# Recognition of a GNAT acetyltransferase by a minibinder

Target, a GNAT-family acetyltransferase sequence from Proteiniclasticum: MKRTEVTVRRPKKEETFQIEEFMRVVLVDTYRKEQIDEKIYDLQEELASKRAYLASYFESGGEDRYFLVAVSGNNIVGTMEFGKQSALLKELTKGELKEVPEMGTAFVHPDHQGQGIATTLLEELKRELRRRGIREFCLDSGYQRAQRIWKKKFGSPRYTFENYWAEGVSHEIWIVKI

Starting minibinder, 72 residues: MSKEELVLKAFAFFRKAEDEGKEDISKQDLIDDLGISEEEFEELKKYIREQKEKSYRPRPKKGFDQMKKFFE

Predicted structure:
Amino acid sequence: MKRTEVTVRRPKKEETFQIEEFMRVVLVDTYRKEQIDEKIYDLQEELASKRAYLASYFESGGEDRYFLVAVSGNNIVGTMEFGKQSALLKELTKGELKEVPEMGTAFVHPDHQGQGIATTLLEELKRELRRRGIREFCLDSGYQRAQRIWKKKFGSPRYTFENYWAEGVSHEIWIVKI
Amino acid sequence: MSKEELVLKAFAFFRKAEDEGKEDISKQDLIDDLGISEEEFEELKKYIREQKEKSYRPRPKKGFDQMKKFFE
């Protein structure tokens, strides 16, 4: 079976709109698959947060927030970034993780999932973390599909907050050694 | 411009205001930034309140605390 060739690299400023539209497409698909598509305010708030992360990457030249894109032909098909922990993660862990960077915005286009793109993005992200002398990162999710993926990849979460979002909807946090 | 796009712009406006340490954001400040009429603002306000009723609760504090308060 032939796989579409994918290049992982830092985003270009002129790609801002394309990346933002990509992130919207992925979030809409995620909310539909999680059966929470009525939660438009939550989706918009999350999308706004991810847009701010992309802006932070460009403003800091990658120092405050480090962003990668996966590209197939002329199309953005994946993202992944790391930076300072979110307020949510700091609050839930009560600062226990100190300044361990948070990995997030691990998005793959719905039509390209299951092809190793997230793994390729993660390996490139780890390379930058190692270059900075960083030995671990954290990540979180309230999405059941993402939680299953992260459990397979990283094992049991370090923190589980049962019914955090709603009855039966937990929030989970992982710490990953590089 | 769609209501969804206006909501994203409103989030961006309040994020910037919080980053700059601004308080007491007026209705006119937001209207001016979004480039909308007062009638469009009232429609946007109604839309945001309707969508917030469907949102998760409780919500952690973030760089959007002023937006949450503004549209309570």

The site centred on a target helix running through I40, Y41, Q44, E45 and A48, with loop residues K39, W165 and A166 nearby. The binder met it with helices 1 and 3 and the loop after helix 3. All structures and outcomes here were computed, and none was measured experimentally.

Each mutant was made from, and compared with, the working design: the best so far, initially the starting sequence. Mutated positions are always the binder's.

## 1. Positions 8, 58 and 63

The mutations were L to Y at position 8, P to G at 58 and G to S at 63. The mutant badly underperformed in silico. L8, in helix 1, had rested against target Q44, L47 and A48, while the two loop residues had no lasting contacts. No reliable binding geometry emerged, leaving the cause unclear.

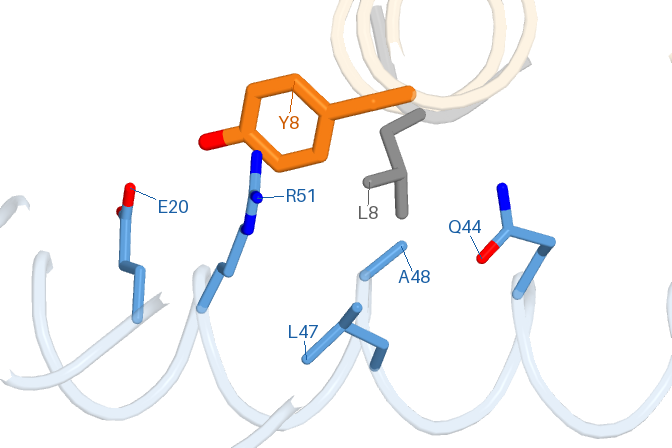
L to Y at position 8 beside target Q44, L47 and A48, with the old side chain gray, the new one orange and target residues blue. Here and below, any dashes link polar atoms that lie close in one sampled model; the text follows the consensus of the predictions, so the two can differ.

## 2. Positions 11, 54 and 68

With F to L at position 11, K to W at 54 and K to M at 68, the modelled interaction got much weaker. The binder shifted. Position 11 lost target E45 and A48 and reached I40, while position 54 traded its backbone hydrogen bond to target K39 for bonds to I40 and Y41. These new contacts apparently did not compensate.

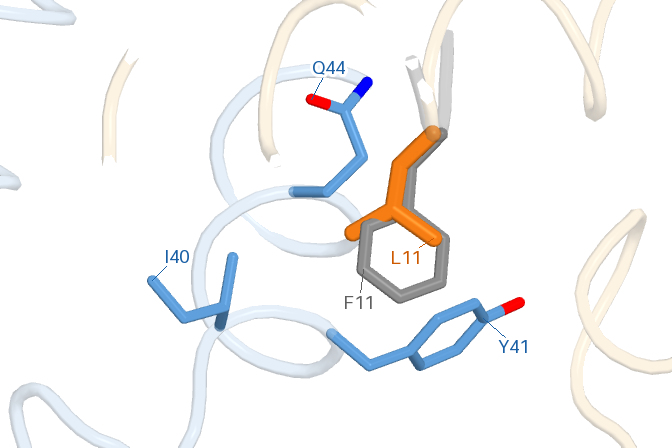
F to L at position 11, with target I40, Y41 and Q44.

## 3. Positions 15, 59 and 64

This mutant combined R to E at position 15, R to A at 59 and F to L at 64. It underperformed heavily in silico and could not be placed reliably. R59 had formed salt bridges with target D42 and E45, and F64 had covered E45, A48 and S49. Removing positive charge near an acidic patch may have contributed.

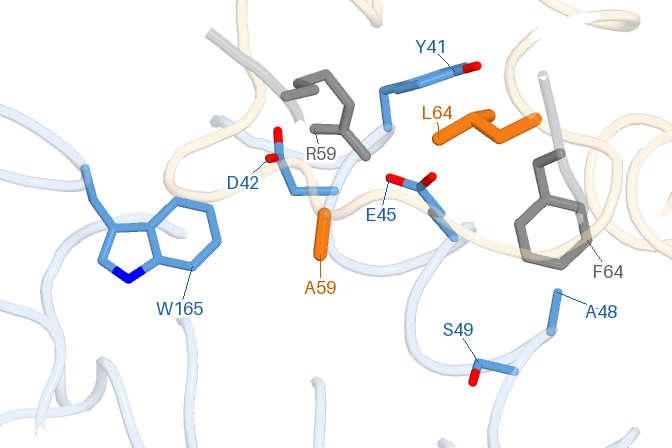
F to L at position 64 and R to A at 59, with target D42, E45, A48 and S49.

## 4. Position 8

On its own, L to Y at position 8 made the modelled interaction stronger, and the mutant became the working design. Tyrosine kept leucine's contacts with target Q44, L47 and A48 and added a hydrogen bond to E20. A broad ring with a polar tip plausibly suited this partly polar surface. The first mutant's setback therefore involved its accompanying loop mutations.

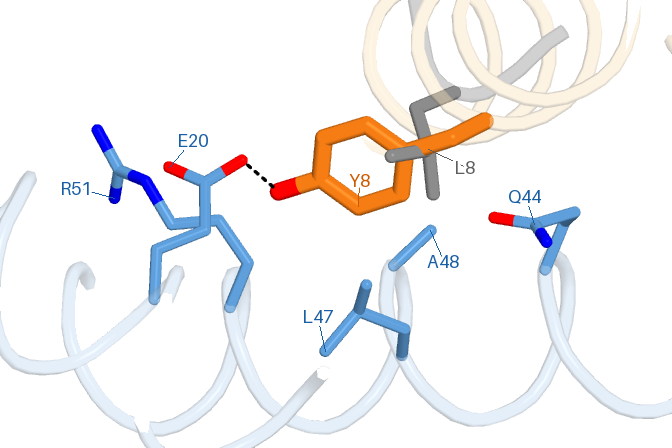
L to Y at position 8, with target E20, Q44, L47 and A48.

## 5. Positions 12, 15, 51 and 54

Next came A to G at position 12, R to H at 15, Q to D at 51 and K to Y at 54. The modelled interaction weakened sharply, and the binder's placement became uncertain. R15 had touched target A52, and Q51 had touched target I40. Glycine may also have loosened helix 1, but no mutation was isolated.

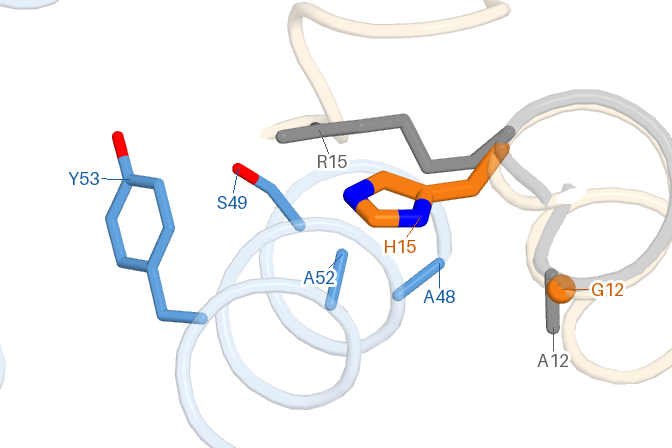
R to H at position 15 and A to G at 12, with target A48, S49 and A52.

## 6. Positions 47, 48, 59 and 61

The mutant with Y to E at position 47, I to D at 48, R to H at 59 and K to A at 61 fell far behind in silico. Binder D48, H59 and the A61 backbone hydrogen-bonded to target Y41, D42 and E45, respectively. However, the binder moved, and Y8 lost its bond to target E20. Adding carboxylates near an acidic surface may have been costly.

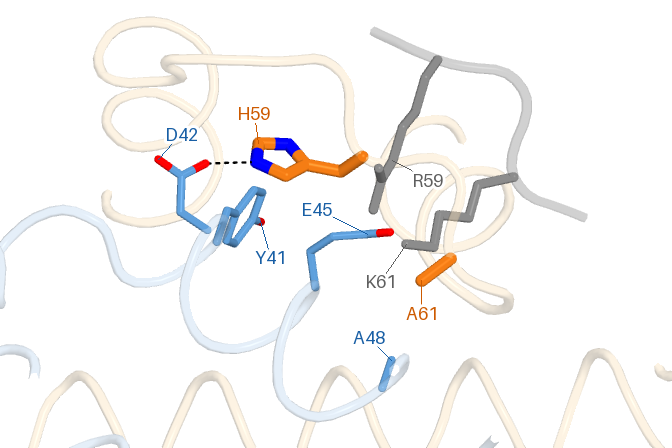
R to H at position 59 and K to A at 61, with target Y41, D42 and E45.

## 7. Position 60

A single mutation, P to I at position 60, left the modelled interaction much weaker. The proline had lain against target L88 and E91, whereas the mutant had no dependable placement. Isoleucine, which branches next to the backbone, may have fitted this loop's shape poorly.

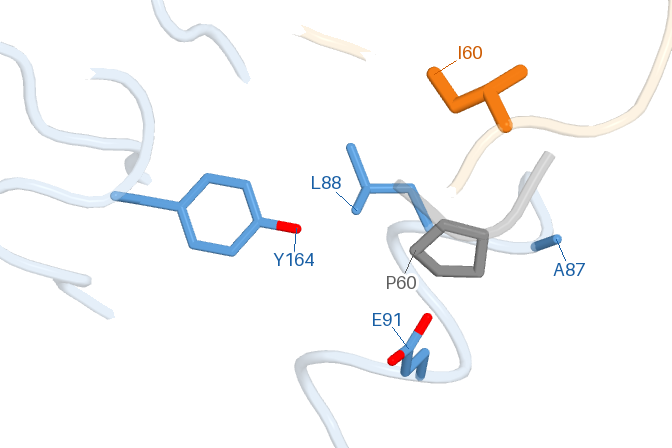
P to I at position 60, with target L88, E91 and Y164.

## 8. Positions 58, 60, 66 and 68

Together, P to G at position 58, P to L at 60, Q to M at 66 and K to G at 68 outperformed the working design in silico, and all were carried forward. Position 60 left target L88 and E91 for the aromatic Y164 and W165, natural partners for leucine. Binder R57 gained a backbone hydrogen bond to target D42, and Y8 exchanged target E20 for R51. The helix 4 positions, 66 and 68, made little or no contact. Removing both prolines may have let the loop resettle, although the credit belonged to the set.

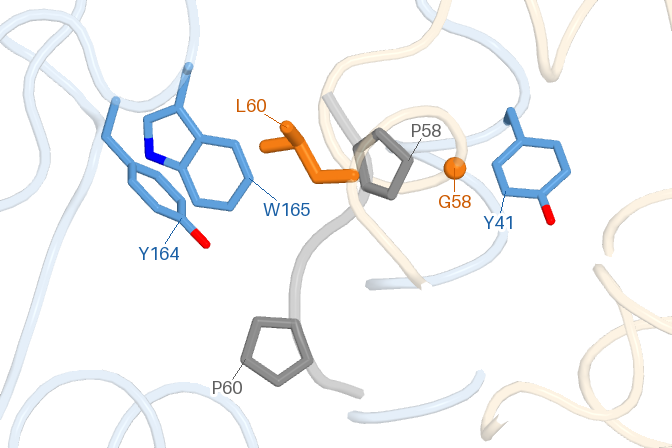
P to L at position 60 and P to G at 58, with target Y41, Y164 and W165.

## 9. Positions 8, 15, 56 and 60

After Y to D at position 8, R to N at 15, Y to D at 56 and L to M at 60, the modelled interaction was far weaker, with no credible arrangement. Y56 had nestled among target I36, K39, W165 and A166, and Y8 had spanned Q44 to R51. Short, charged aspartates probably could not replace either ring.

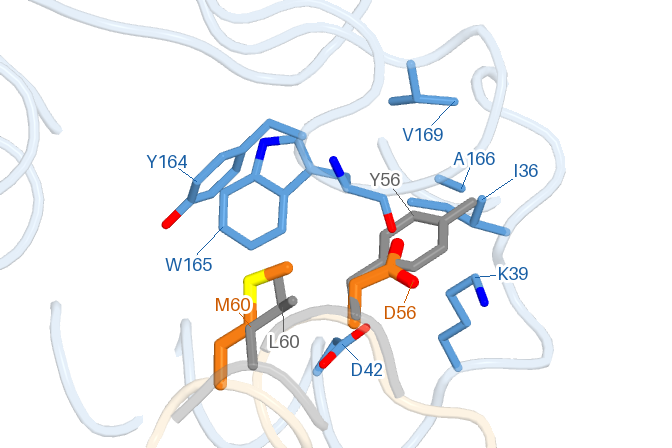
Y to D at position 56 and L to M at 60, with target I36, K39, Y164 and W165.

## 10. Positions 4, 15, 51 and 56

The mutations E to T at position 4, R to L at 15, Q to Y at 51 and Y to F at 56 underperformed by a wide margin in silico. The complex was poorly defined. Leucine could not reproduce the hydrogen bond from binder R15 to target S49, and position 56 lost its hydroxyl, but their separate costs were unknown.

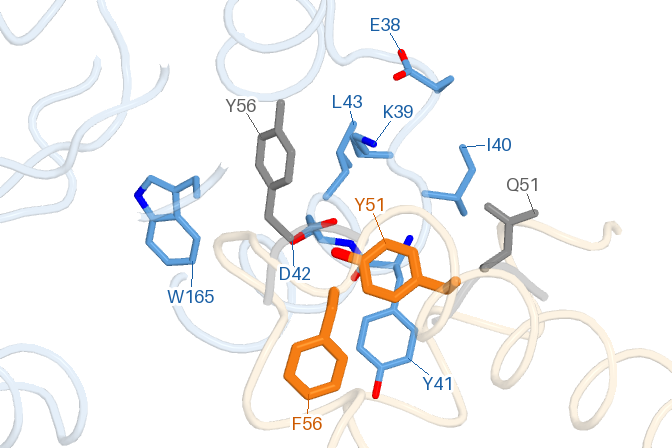
Y to F at position 56 and Q to Y at 51, with target K39, I40, Y41 and W165.

## 11. Position 16

K to R at position 16 left the modelled interaction essentially unchanged and was not kept. Neither side chain engaged the target consistently from this helix 1 position, and the charge was conserved.

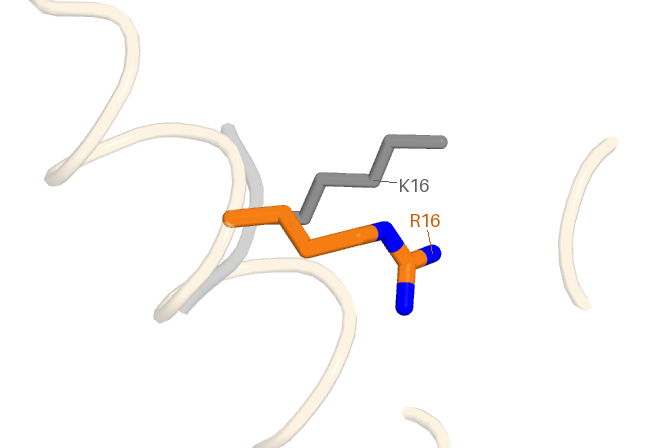
K to R at position 16, with no target residue near enough to draw.

## 12. Positions 4, 56 and 57

Combining E to K at position 4, Y to V at 56 and R to K at 57 greatly weakened the modelled interaction. No trustworthy placement was found. E4 had touched target I40, and R57 had paired with target E46. Valine was probably too small to cover the surface that Y56 had occupied.

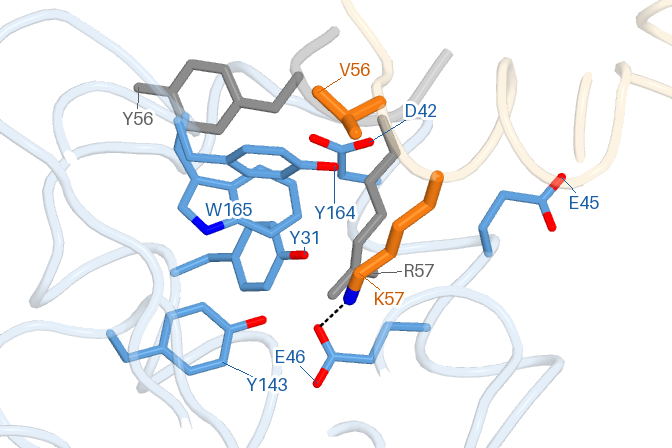
R to K at position 57 and Y to V at 56, with target D42, E46 and W165.

## 13. Position 11

The lone mutation F to M at position 11 underperformed severely in silico. Methionine touched the same target residues, Y41, Q44 and E45, so the contacts did not explain the drop. A flat, rigid ring may have fitted there better than a flexible chain.

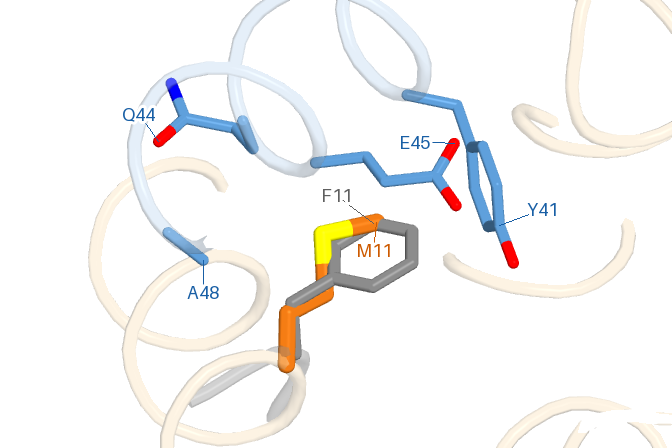
F to M at position 11, with target Y41, Q44 and E45.

## 14. Positions 4, 12 and 61

With E to K at position 4, A to K at 12 and K to R at 61, the modelled interaction became far weaker and its geometry unreliable. A12 had just grazed target A48, so lysine may have crowded it. The charge reversal beside target I40 was another candidate, while K61 had lacked a regular partner.

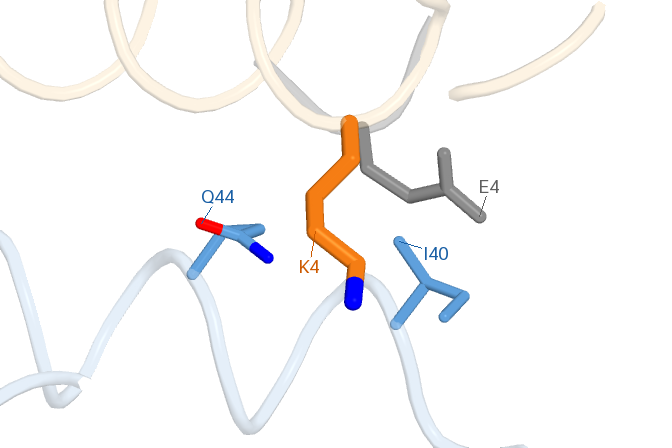
E to K at position 4, with target I40 and Q44.

## 15. Positions 8, 59, 60 and 61

This mutant carried Y to F at position 8, R to F at 59, L to G at 60 and K to F at 61, and it underperformed greatly in silico. F8 kept the ring's contacts but lost the hydrogen bond to target R51. G60 gave up target Y164 and W165, and binder R57 lost its backbone bond to target D42. The new loop phenylalanines found almost nothing to touch in return.

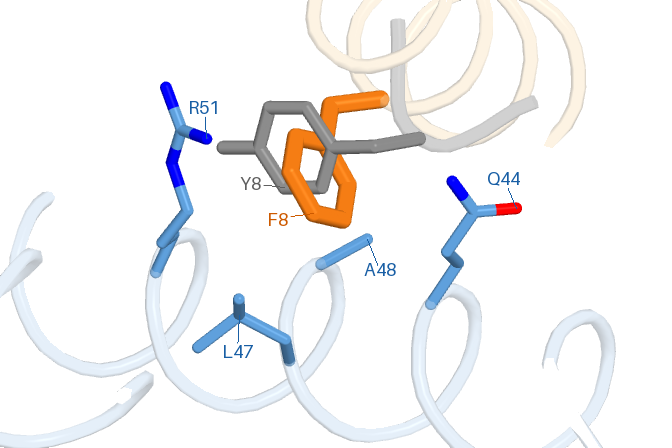
Y to F at position 8, with target Q44, L47, A48 and R51.

## 16. Positions 4, 11, 15 and 52

E to R at position 4, F to V at 11, R to N at 15 and K to E at 52 gave a much weaker modelled interaction, without a convincing placement. Binder F11 and K52 had both leaned on target Y41. Loss of the ring was a likely contributor, given the methionine result.

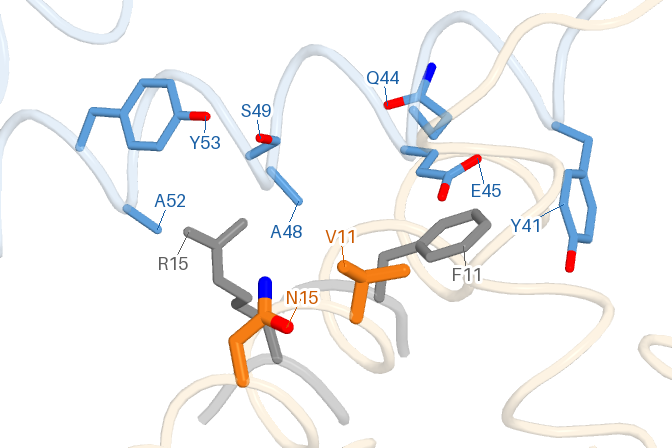
F to V at position 11 and R to N at 15, with target Y41, Q44, S49 and A52.

## 17. Positions 4, 15, 48 and 52

The set E to F at position 4, R to Y at 15, I to T at 48 and K to R at 52 trailed far behind in silico. Its docking was uncertain. Binder I48 and K52 had met target Y41, while E4 and R15 had touched target I40 and A52, respectively. Disturbing both contacting helices at once may have been too much.

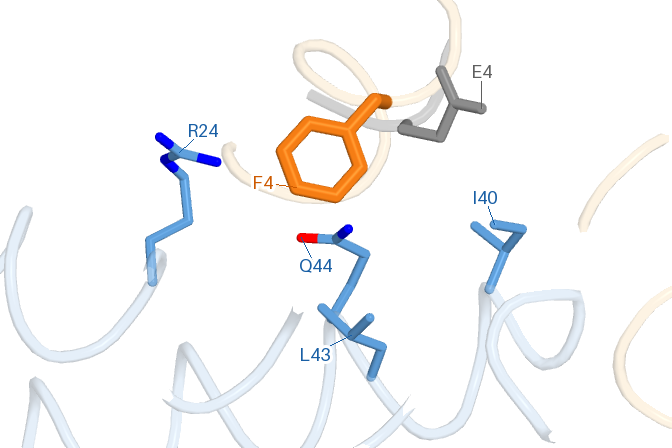
E to F at position 4, with target R24, I40 and Q44.

## 18. Positions 16, 57 and 63

With K to R at position 16, R to K at 57 and G to S at 63, the modelled interaction got stronger, and all three were kept. K57 retained the backbone bond to target D42 and the contact with W165, but its salt bridge moved from E46 to E45. R16 and S63 had no lasting partners, yet binder K62 gained a salt bridge to target E91, which F64 also reached. Since position 16 alone had been neutral, the loop mutations were the likelier source.

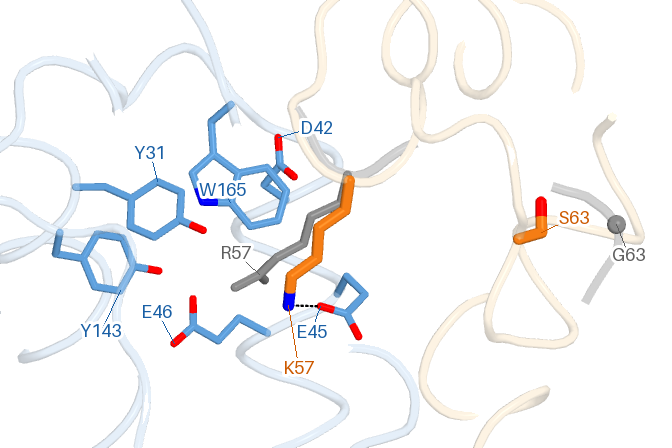
R to K at position 57 and G to S at 63, with target D42, E45, E46 and W165.

## What the predictions favored

The last mutant was the best overall, far outperforming the starting design in silico. It included all three mutations of the first mutant, suggesting that their effects depended on the surrounding sequence.

Final minibinder: MSKEELVYKAFAFFRRAEDEGKEDISKQDLIDDLGISEEEFEELKKYIREQKEKSYKGRLKKSFDMMGKFFE

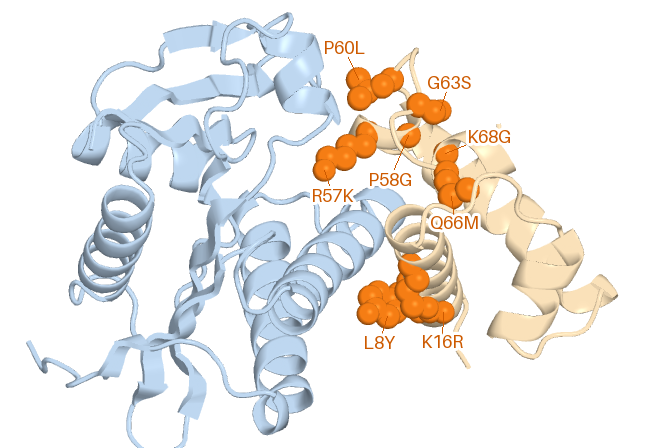
The whole final complex, with the target pale blue, the binder pale orange and side chains that differ from the start as orange spheres.

In helix 1, the predictions favored tyrosine at position 8, covering target Q44, L47 and A48 and hydrogen-bonding to R51, and phenylalanine at 11 against target Y41, Q44 and E45. Single mutations supported both choices. Binder E4 and Q51 beside target I40, R15 bonded to target S49, and K52 against target Y41 were also retained, though they were only tested in groups.

In the loop, with similarly indirect evidence, the predictions favored tyrosine at 56 among target I36, K39, W165 and A166, and leucine at 60 against Y164 and W165. Lysines at 57 and 62 complemented target E45 and E91, while backbone hydrogen bonds tied binder 54 to target K39, and 56 and 57 to D42.

The predictions argued against non-aromatic replacements at position 11 and against isoleucine at 60 in the proline-containing loop. More tentatively, they disfavored shrinking the rings at 8 and 56, stripping the side chain from 60, or adding acidic residues near target D42 and E45.